Client: The target is the Ferrous iron transporter FeoA-like domain-containing protein.

Target sequence: MLPSTFEDYLEAILTITENGRQQATSQEMAAALDTGRAAVEATIASLVEEGYLERAPGDAVRLTGKGKTVASKVARKHRVLQCFLTEVLGIEEDAASREACTLEHGISDETIDRLSSYMDGAQPPPGRLGRCRGRDACTLLDCKEGDTVRVAMLRGPRRNRRLLDLGIFPGEVVQIRRKLPNQSVVVRVKGCDIAISPEIAASVIVESCP

Starting minibinder: GYHHRPIILIGDDMVELAEVDEVTLIHGDDRYRAVRTDVPNRYILILYDKNGNELWLVVVRADPPQ

Folding the sequences together gives this model.
């Protein structure tokens, strides 16, 4: 298991190299990590020796495949933890990010996977819902007329309190009655039709009924 | 979810359709109008286009109380 400091470096480099950039300088890393250039250079040397980084021209470095694997795992742990702390526990964003930074280094991959599944709801069966955008979860907006689905999770439960008050909460079975041309959705819940605007429908994570 | 009336939840507006003959709601560029029918707990929900023409109609209803 890598020291948490090394993981912080790898995550920082991943962030700096987003959007098509291939490399990060020691100056950029020193700024991002709020630390001195000498400490950065020493840590870079260790990460290069261990095969997580490779040197590039101009005192820059880039992630190896091994480095990207570690950096991506840590970044995902941060994202999952921050989302849980803010959306489920209601912790303020800056405090949640700080705590996620601490927790991400000690939490297991299995625990993160289970936490992510809890927040996304049960993973949809392959091919059953058909229209999961890019991979992780389907929303009420992604459903088709006639679908029957179970609510897995609400994104931003504080902002969508009215859905909870209407009985649209995890475990509830809903039927898609209509989709309007503007993507609003009419759903049926326990004998009652509810017309829901698109942005609210997109906040309702669903799964197929077993 | 113990409701016996159809509900409109659009943007920040939540309207229980039981005591009004009609209601108009505007959210962004979209305009909605719900109109009571002769059948209890049954409304027609109308979506309008930018020019004020009826774009789509849908029935929204709730079962009677048990």
């Amino acid at each position: 298991m890598l020291p948490s400091t090394f993981e912080d470096y790898l995550e920082a480099i991943l962030t700096i190299t987003e959007n098509g950039r291939q490399q990060a300088t020691s100056q950029e890393m020193a700024a991002a990590l709020d630390t001195g250039r000498a400490a950065v250079e020493a840590t870079i040397a260790s990460l290069v020796e261990e095969g997580y980084l490779e040197r590039a021209p101009g005192d820059a470095v880039r992630l190896t495949g091994k480095g990207k694997t570690v950096a991506s795992k840590v970044a995902r742990k941060h994202r999952v933890l921050q989302c849980f702390l803010t959306e489920v526990l209601g912790i303020e964003e800056d405090a949640a990010s700080r705590e996620a930074c601490t927790l991400e280094h000690g939490i297991s991959d299995e625990t993160i996977d289970r936490l992510s599944s809890y927040m996304d709801g049960a993973q949809p069966p392959p091919g059953r819902l058909g229209r999961c955008r890019g991979r992780d979860a389907c929303t009420l907006l992604d459903c088709k007329e006639g679908d029957t689905v179970r609510v897995a999770m609400l994104r931003g439960p504080r902002r969508n309190r009215r859905l909870l008050d209407l009985g649209i909460f995890p475990g509830e079975v809903v039927q898609i009655r209509r989709k309007l041309p503007n993507q609003s959705v009419v759903v049926r819940v326990k004998g009652c039709d509810i017309a829901i605007s698109p942005e609210i429908a997109a906040s309702v994570i669903v799964e197929s009924c077993p | 979810g113990y409701h016996h009336r159809p509900i409109i939840l659009i943007g920040d507006d939540m309207v229980e359709l039981a005591e009004v003959d009609e209601v108009t709601l505007i959210h962004g560029d979209d305009r909605y109008r719900a109109v009571r029918t002769d059948v209890p707990n049954r409304y027609i929900l109308i979506l309008y286009d930018k020019n004020g023409n009826e774009l789509w109609l849908v029935v929204v209803r709730a079962d009677p109380p048990q």

Consultant: Every structure and binding outcome here is a computational prediction, not an experimental measurement.

Client: What do I7→H and V60→L do to the binder?

Consultant: They are expected to enhance affinity, so this variant becomes the template, the design that further changes build on. In strand 1, H7 keeps the backbone hydrogen bonds to target D193 and A195 and the contact with L166, but lets go of C192 and I194. In strand 6, the longer L60 still meets target V186 and D193, perhaps fitting more snugly. Neither change can be credited alone.

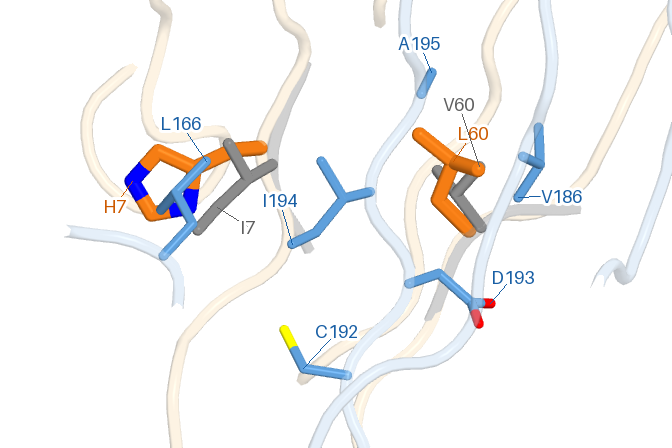
I7→H and V60→L, with old side chains gray, new ones orange, and target residues including L166, V186 and D193 blue. Dashes in these pictures mark polar contacts in a single prediction; the text counts only contacts that most of the models share.

Client: What about H4→F with R61→P?

Consultant: Predicted binding is far weaker, and the template stays. Loop residue H4 rests against target K190 and C192, while R61 in strand 6 pairs its backbone with target D193. The variant has no reliable placement. Proline lacks an amide hydrogen and could break that pairing, though F4 may contribute.

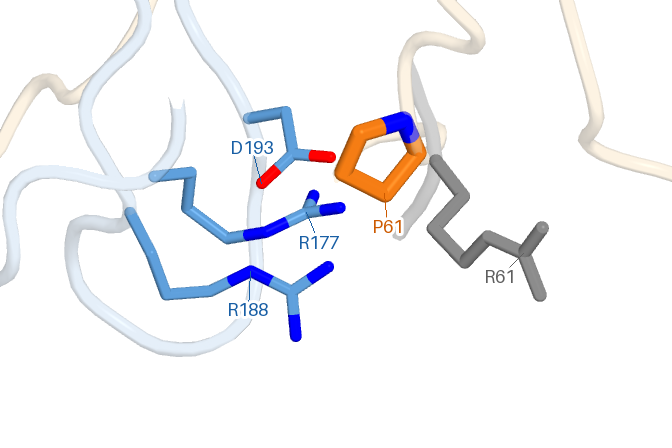
R61→P overlaid on the template's pose, near target R177, R188 and D193.

Client: And Y32→T with A62→F?

Consultant: This pair is expected to reduce affinity sharply and is dropped. In the template, Y32 in strand 4 hydrogen-bonds to target N182 and S184, and loop residue A62 touches target C192. No dependable complex emerges afterward. Threonine may be too short to reach, or phenylalanine too bulky to fit.

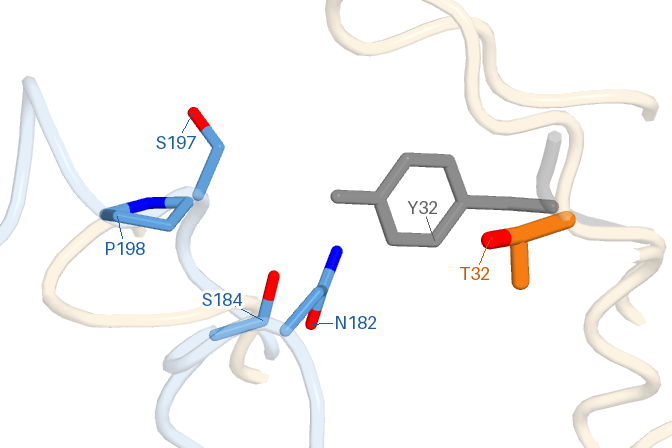
Y32→T overlaid on the template's pose, with target N182, S184, S197 and P198.

Client: How does L9→T with L55→M fare?

Consultant: Predicted binding is much weaker, so neither is kept. L9 in strand 1 lies against the target's helical L163 and L166, and L55 in strand 6 against target P181. The variant's position is uncertain. Small, polar threonine plausibly suits those leucines poorly, but its effect is not isolated.

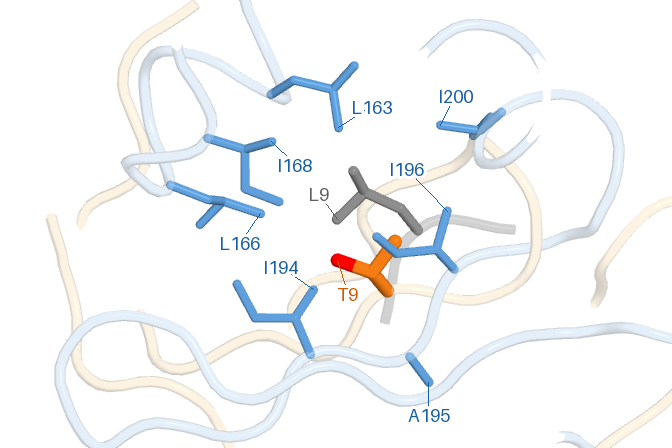
L9→T overlaid on the template's pose, among target residues including L163, L166 and I200.

Client: Suppose the changes are L9→M and L45→A?

Consultant: They too are expected to reduce affinity greatly, leaving the template as it is. Besides altering the residue facing target L163 and L166, they shorten L45 in strand 5, which grazes target L180 and A195. The new contacts cannot be assigned with confidence. Methionine is still hydrophobic, so its shape, the lost bulk at 45, or both may be responsible.

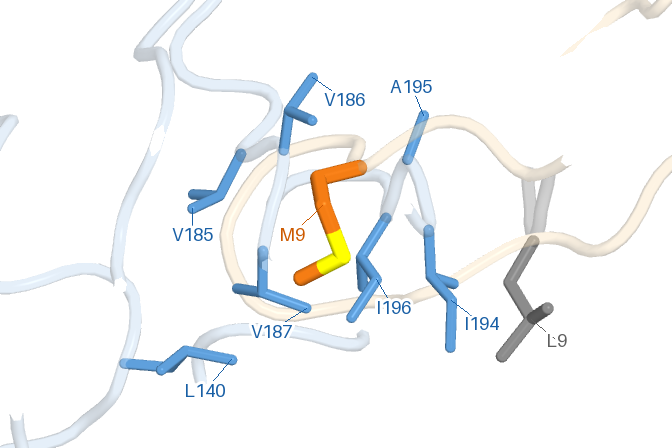
L9→M overlaid on the template's pose, with target residues including V186, I194 and I196.

Client: What does R61→E do alone?

Consultant: Predicted binding is stronger, and E61 joins the template. Backbone pairing with target D193 persists, a backbone hydrogen bond to target R188 goes, and binder V58 and L60 gain contacts with target L180 and A195, respectively. Removing a positive charge near the target's arginines may help, but glutamate also sits near the acidic D193, so charge is an incomplete explanation.

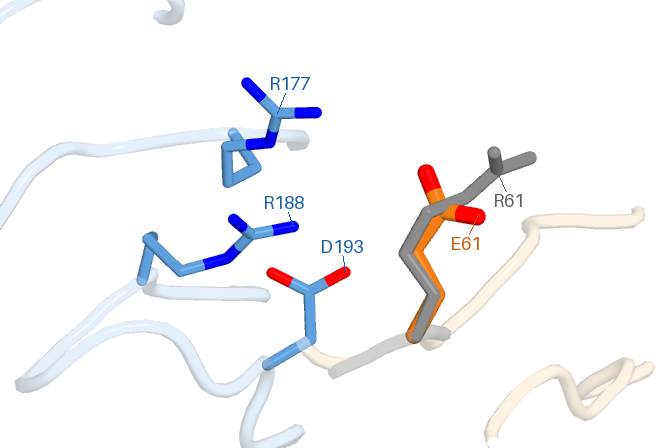
R61→E beside target R177, R188 and D193.

Client: And I10→S?

Consultant: It is expected to reduce affinity, so I10 stays. This strand 1 isoleucine sits against target S197, whereas serine only brushes S197, E199 and I200. Binder G11 loses its hydrogen bond to S197, although binder D13 gains one to target R162. The branched side chain probably helps seat the strand's end.

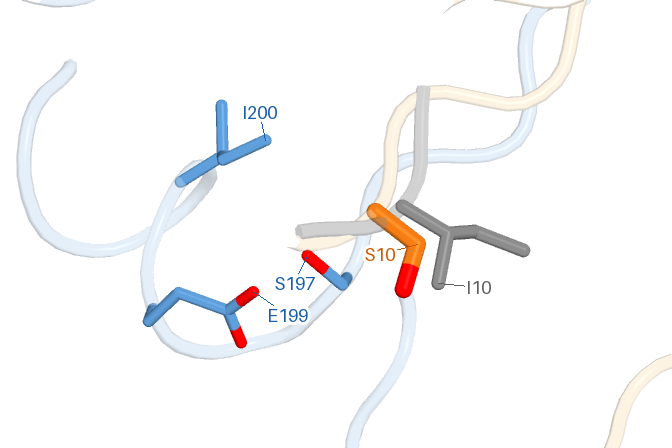
I10→S with target S197, E199 and I200.

Client: What happens with H4→R?

Consultant: Predicted binding is about the same, and the template keeps H4. Both loop side chains contact target L166 and C192, and a hydrogen bond to the target backbone moves from L166 to D165. That looks like an even trade.

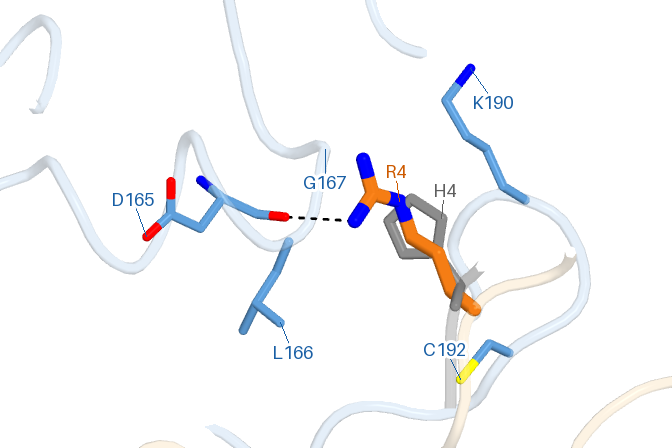
H4→R near target D165, L166 and C192.

Client: How about D13→M?

Consultant: Expected affinity hardly moves, so D13 remains. Either residue at this strand 2 position only skims target R162. Binder H4 and I8 lose their respective contacts with target C192 and A195, apparently at little cost.

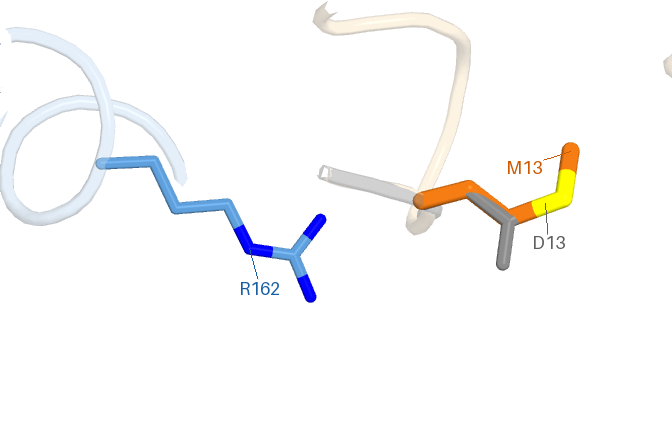
D13→M beside target R162.

Client: What of P6→L together with L47→Q?

Consultant: Predicted binding is far weaker, and both are set aside. Loop residue P6 meets target C192, and L47 in strand 5 meets target L180 and N182, but the variant finds no convincing arrangement. Losing proline's rigidity or putting a polar amide against L180 could each explain it.

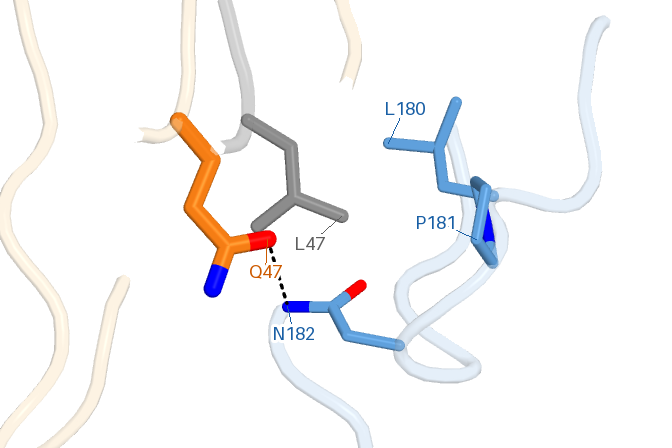
L47→Q with target L180, P181 and N182.

Client: And W56→D?

Consultant: This change is expected to enhance affinity and enters the template. Aspartate in strand 6 retains tryptophan's contacts with target L180 and P181 and adds a salt bridge to target R178. A complementary charge seems to suit this basic stretch better than a large ring.

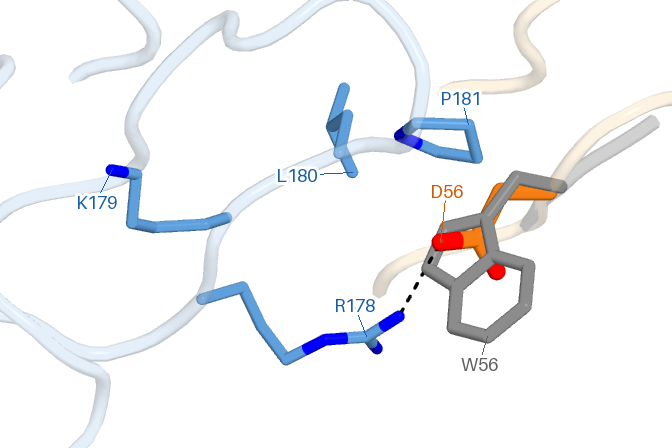
W56→D alongside target R178, K179, L180 and P181.

Client: What does A62→K do?

Consultant: It leaves predicted binding essentially unchanged and is not adopted. Lysine touches target C192 just as alanine does, suggesting that this loop has room for a longer side chain but offers its charge no partner.

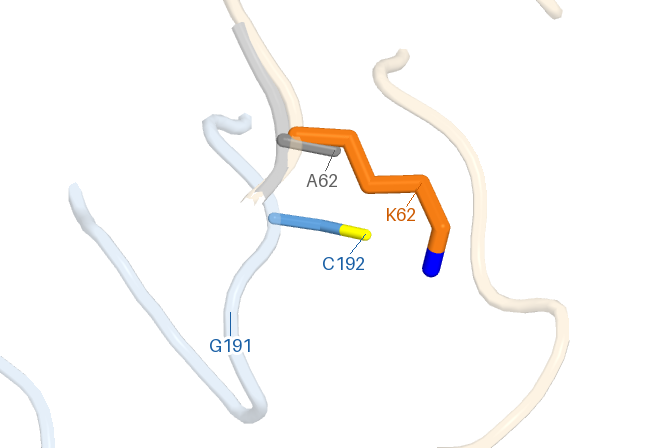
A62→K next to target G191 and C192.

Client: And G1→D?

Consultant: No real shift in affinity is expected, so G1 stays. Neither residue makes lasting contact with the target from the binder's N-terminal tip.

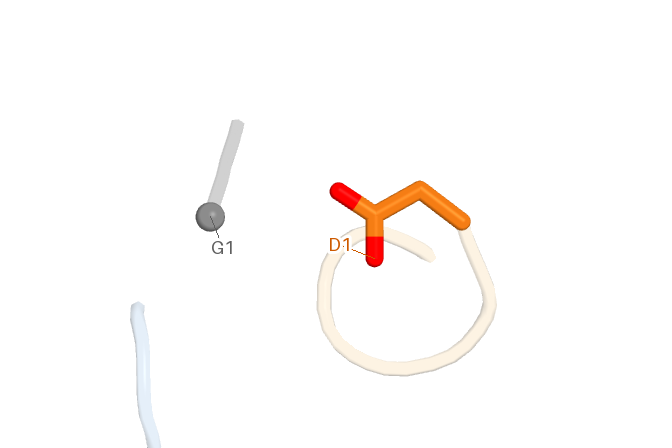
G1→D, with the template overlaid on the variant's pose and no target residue near enough to draw.

Client: How does L45→T fare alone?

Consultant: Predicted binding is much weaker, and the template retains leucine. Its light contacts with target L180 and A195 vanish, while binder E61 gains a backbone hydrogen bond to target R188. These contacts do not explain so large an effect. L45 may support the binder's own sheet, which would also fit the variant containing L45→A.

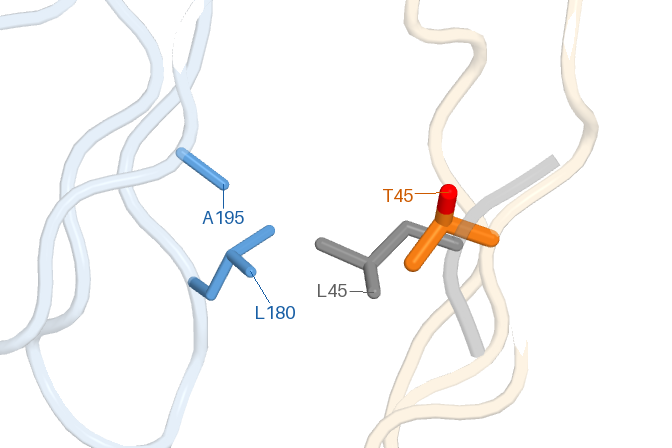
L45→T with target L180 and A195.

Client: What about I8→L and D30→Y?

Consultant: Together they are expected to enhance affinity, and both go into the template. In strand 1, L8 touches target A195 more lightly than isoleucine does. In strand 4, Y30 gives up a hydrogen bond to target N182 but still lies against it, and binder I10 gains contact with target I196. A broader ring surface or a resettled strand might help, but the two effects cannot be separated.

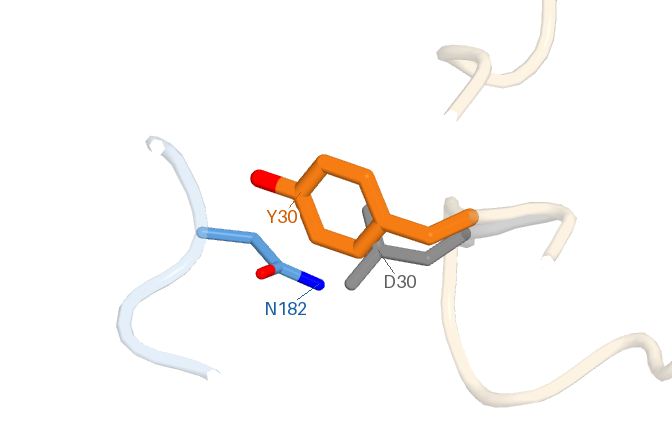
D30→Y beside target N182.

Client: And Y32→I with D63→P?

Consultant: Predicted binding is weaker, so the template stands. I32 cannot make tyrosine's hydrogen bonds to target N182 and S184. In the loop, P63 still touches target G191 but loses the backbone bond to it and the salt bridge to target R188. Contacts shift elsewhere too, including a new salt bridge from binder D12 to target R159, which apparently cannot compensate. Either change could be responsible.

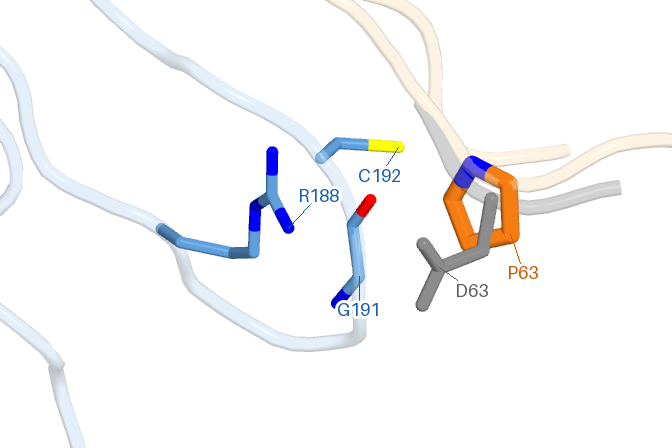
D63→P with target R188, G191 and C192.

Client: Which design is best overall?

Consultant: The one carrying I7→H, I8→L, D30→Y, W56→D, V60→L and R61→E, whose predicted binding is far stronger than the starting design's.

Final sequence: GYHHRPHLLIGDDMVELAEVDEVTLIHGDYRYRAVRTDVPNRYILILYDKNGNELDLVVLEADPPQ

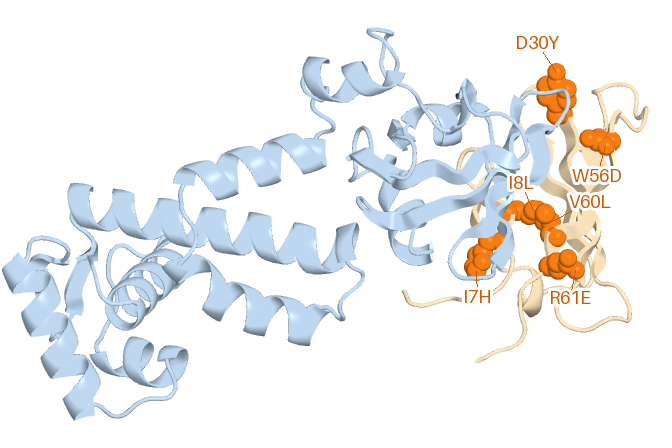
The whole final complex, with the target pale blue, the binder pale orange, and side chains that differ from the start as orange spheres.

Client: What does this target want from a binder?

Consultant: The predictions favor backbone pairing along the target's G191 to S197 stretch, through binder positions 7, 9, 61 and 63. Around it they favor hydrophobic side chains: binder L9 and M14 against the target helix bearing R162, L163 and L166, I10 against target I196 and S197, L47 and V58 against target L180, and L60 against target V186. Leucine is also preferred at binder position 45, despite its slight contact.

Among polar contacts, the best model has binder Y32 hydrogen-bonding to target N182 and S184, H27 to target E199, and D63 pairing with target R188. Acidic residues at binder positions 56 and 61 each strengthen predicted binding, although the salt bridge from D56 to target R178 is absent from the final model. H7, L8, Y30 and L60 are supported only as members of paired changes, while positions 1, 4, 13 and 62 tolerate the single changes tried.

The predictions argue against small polar residues at 10 and 45. With less certainty, because the changes come in pairs, they also disfavor proline at 61 or 63 and replacing L9, Y32 or L47.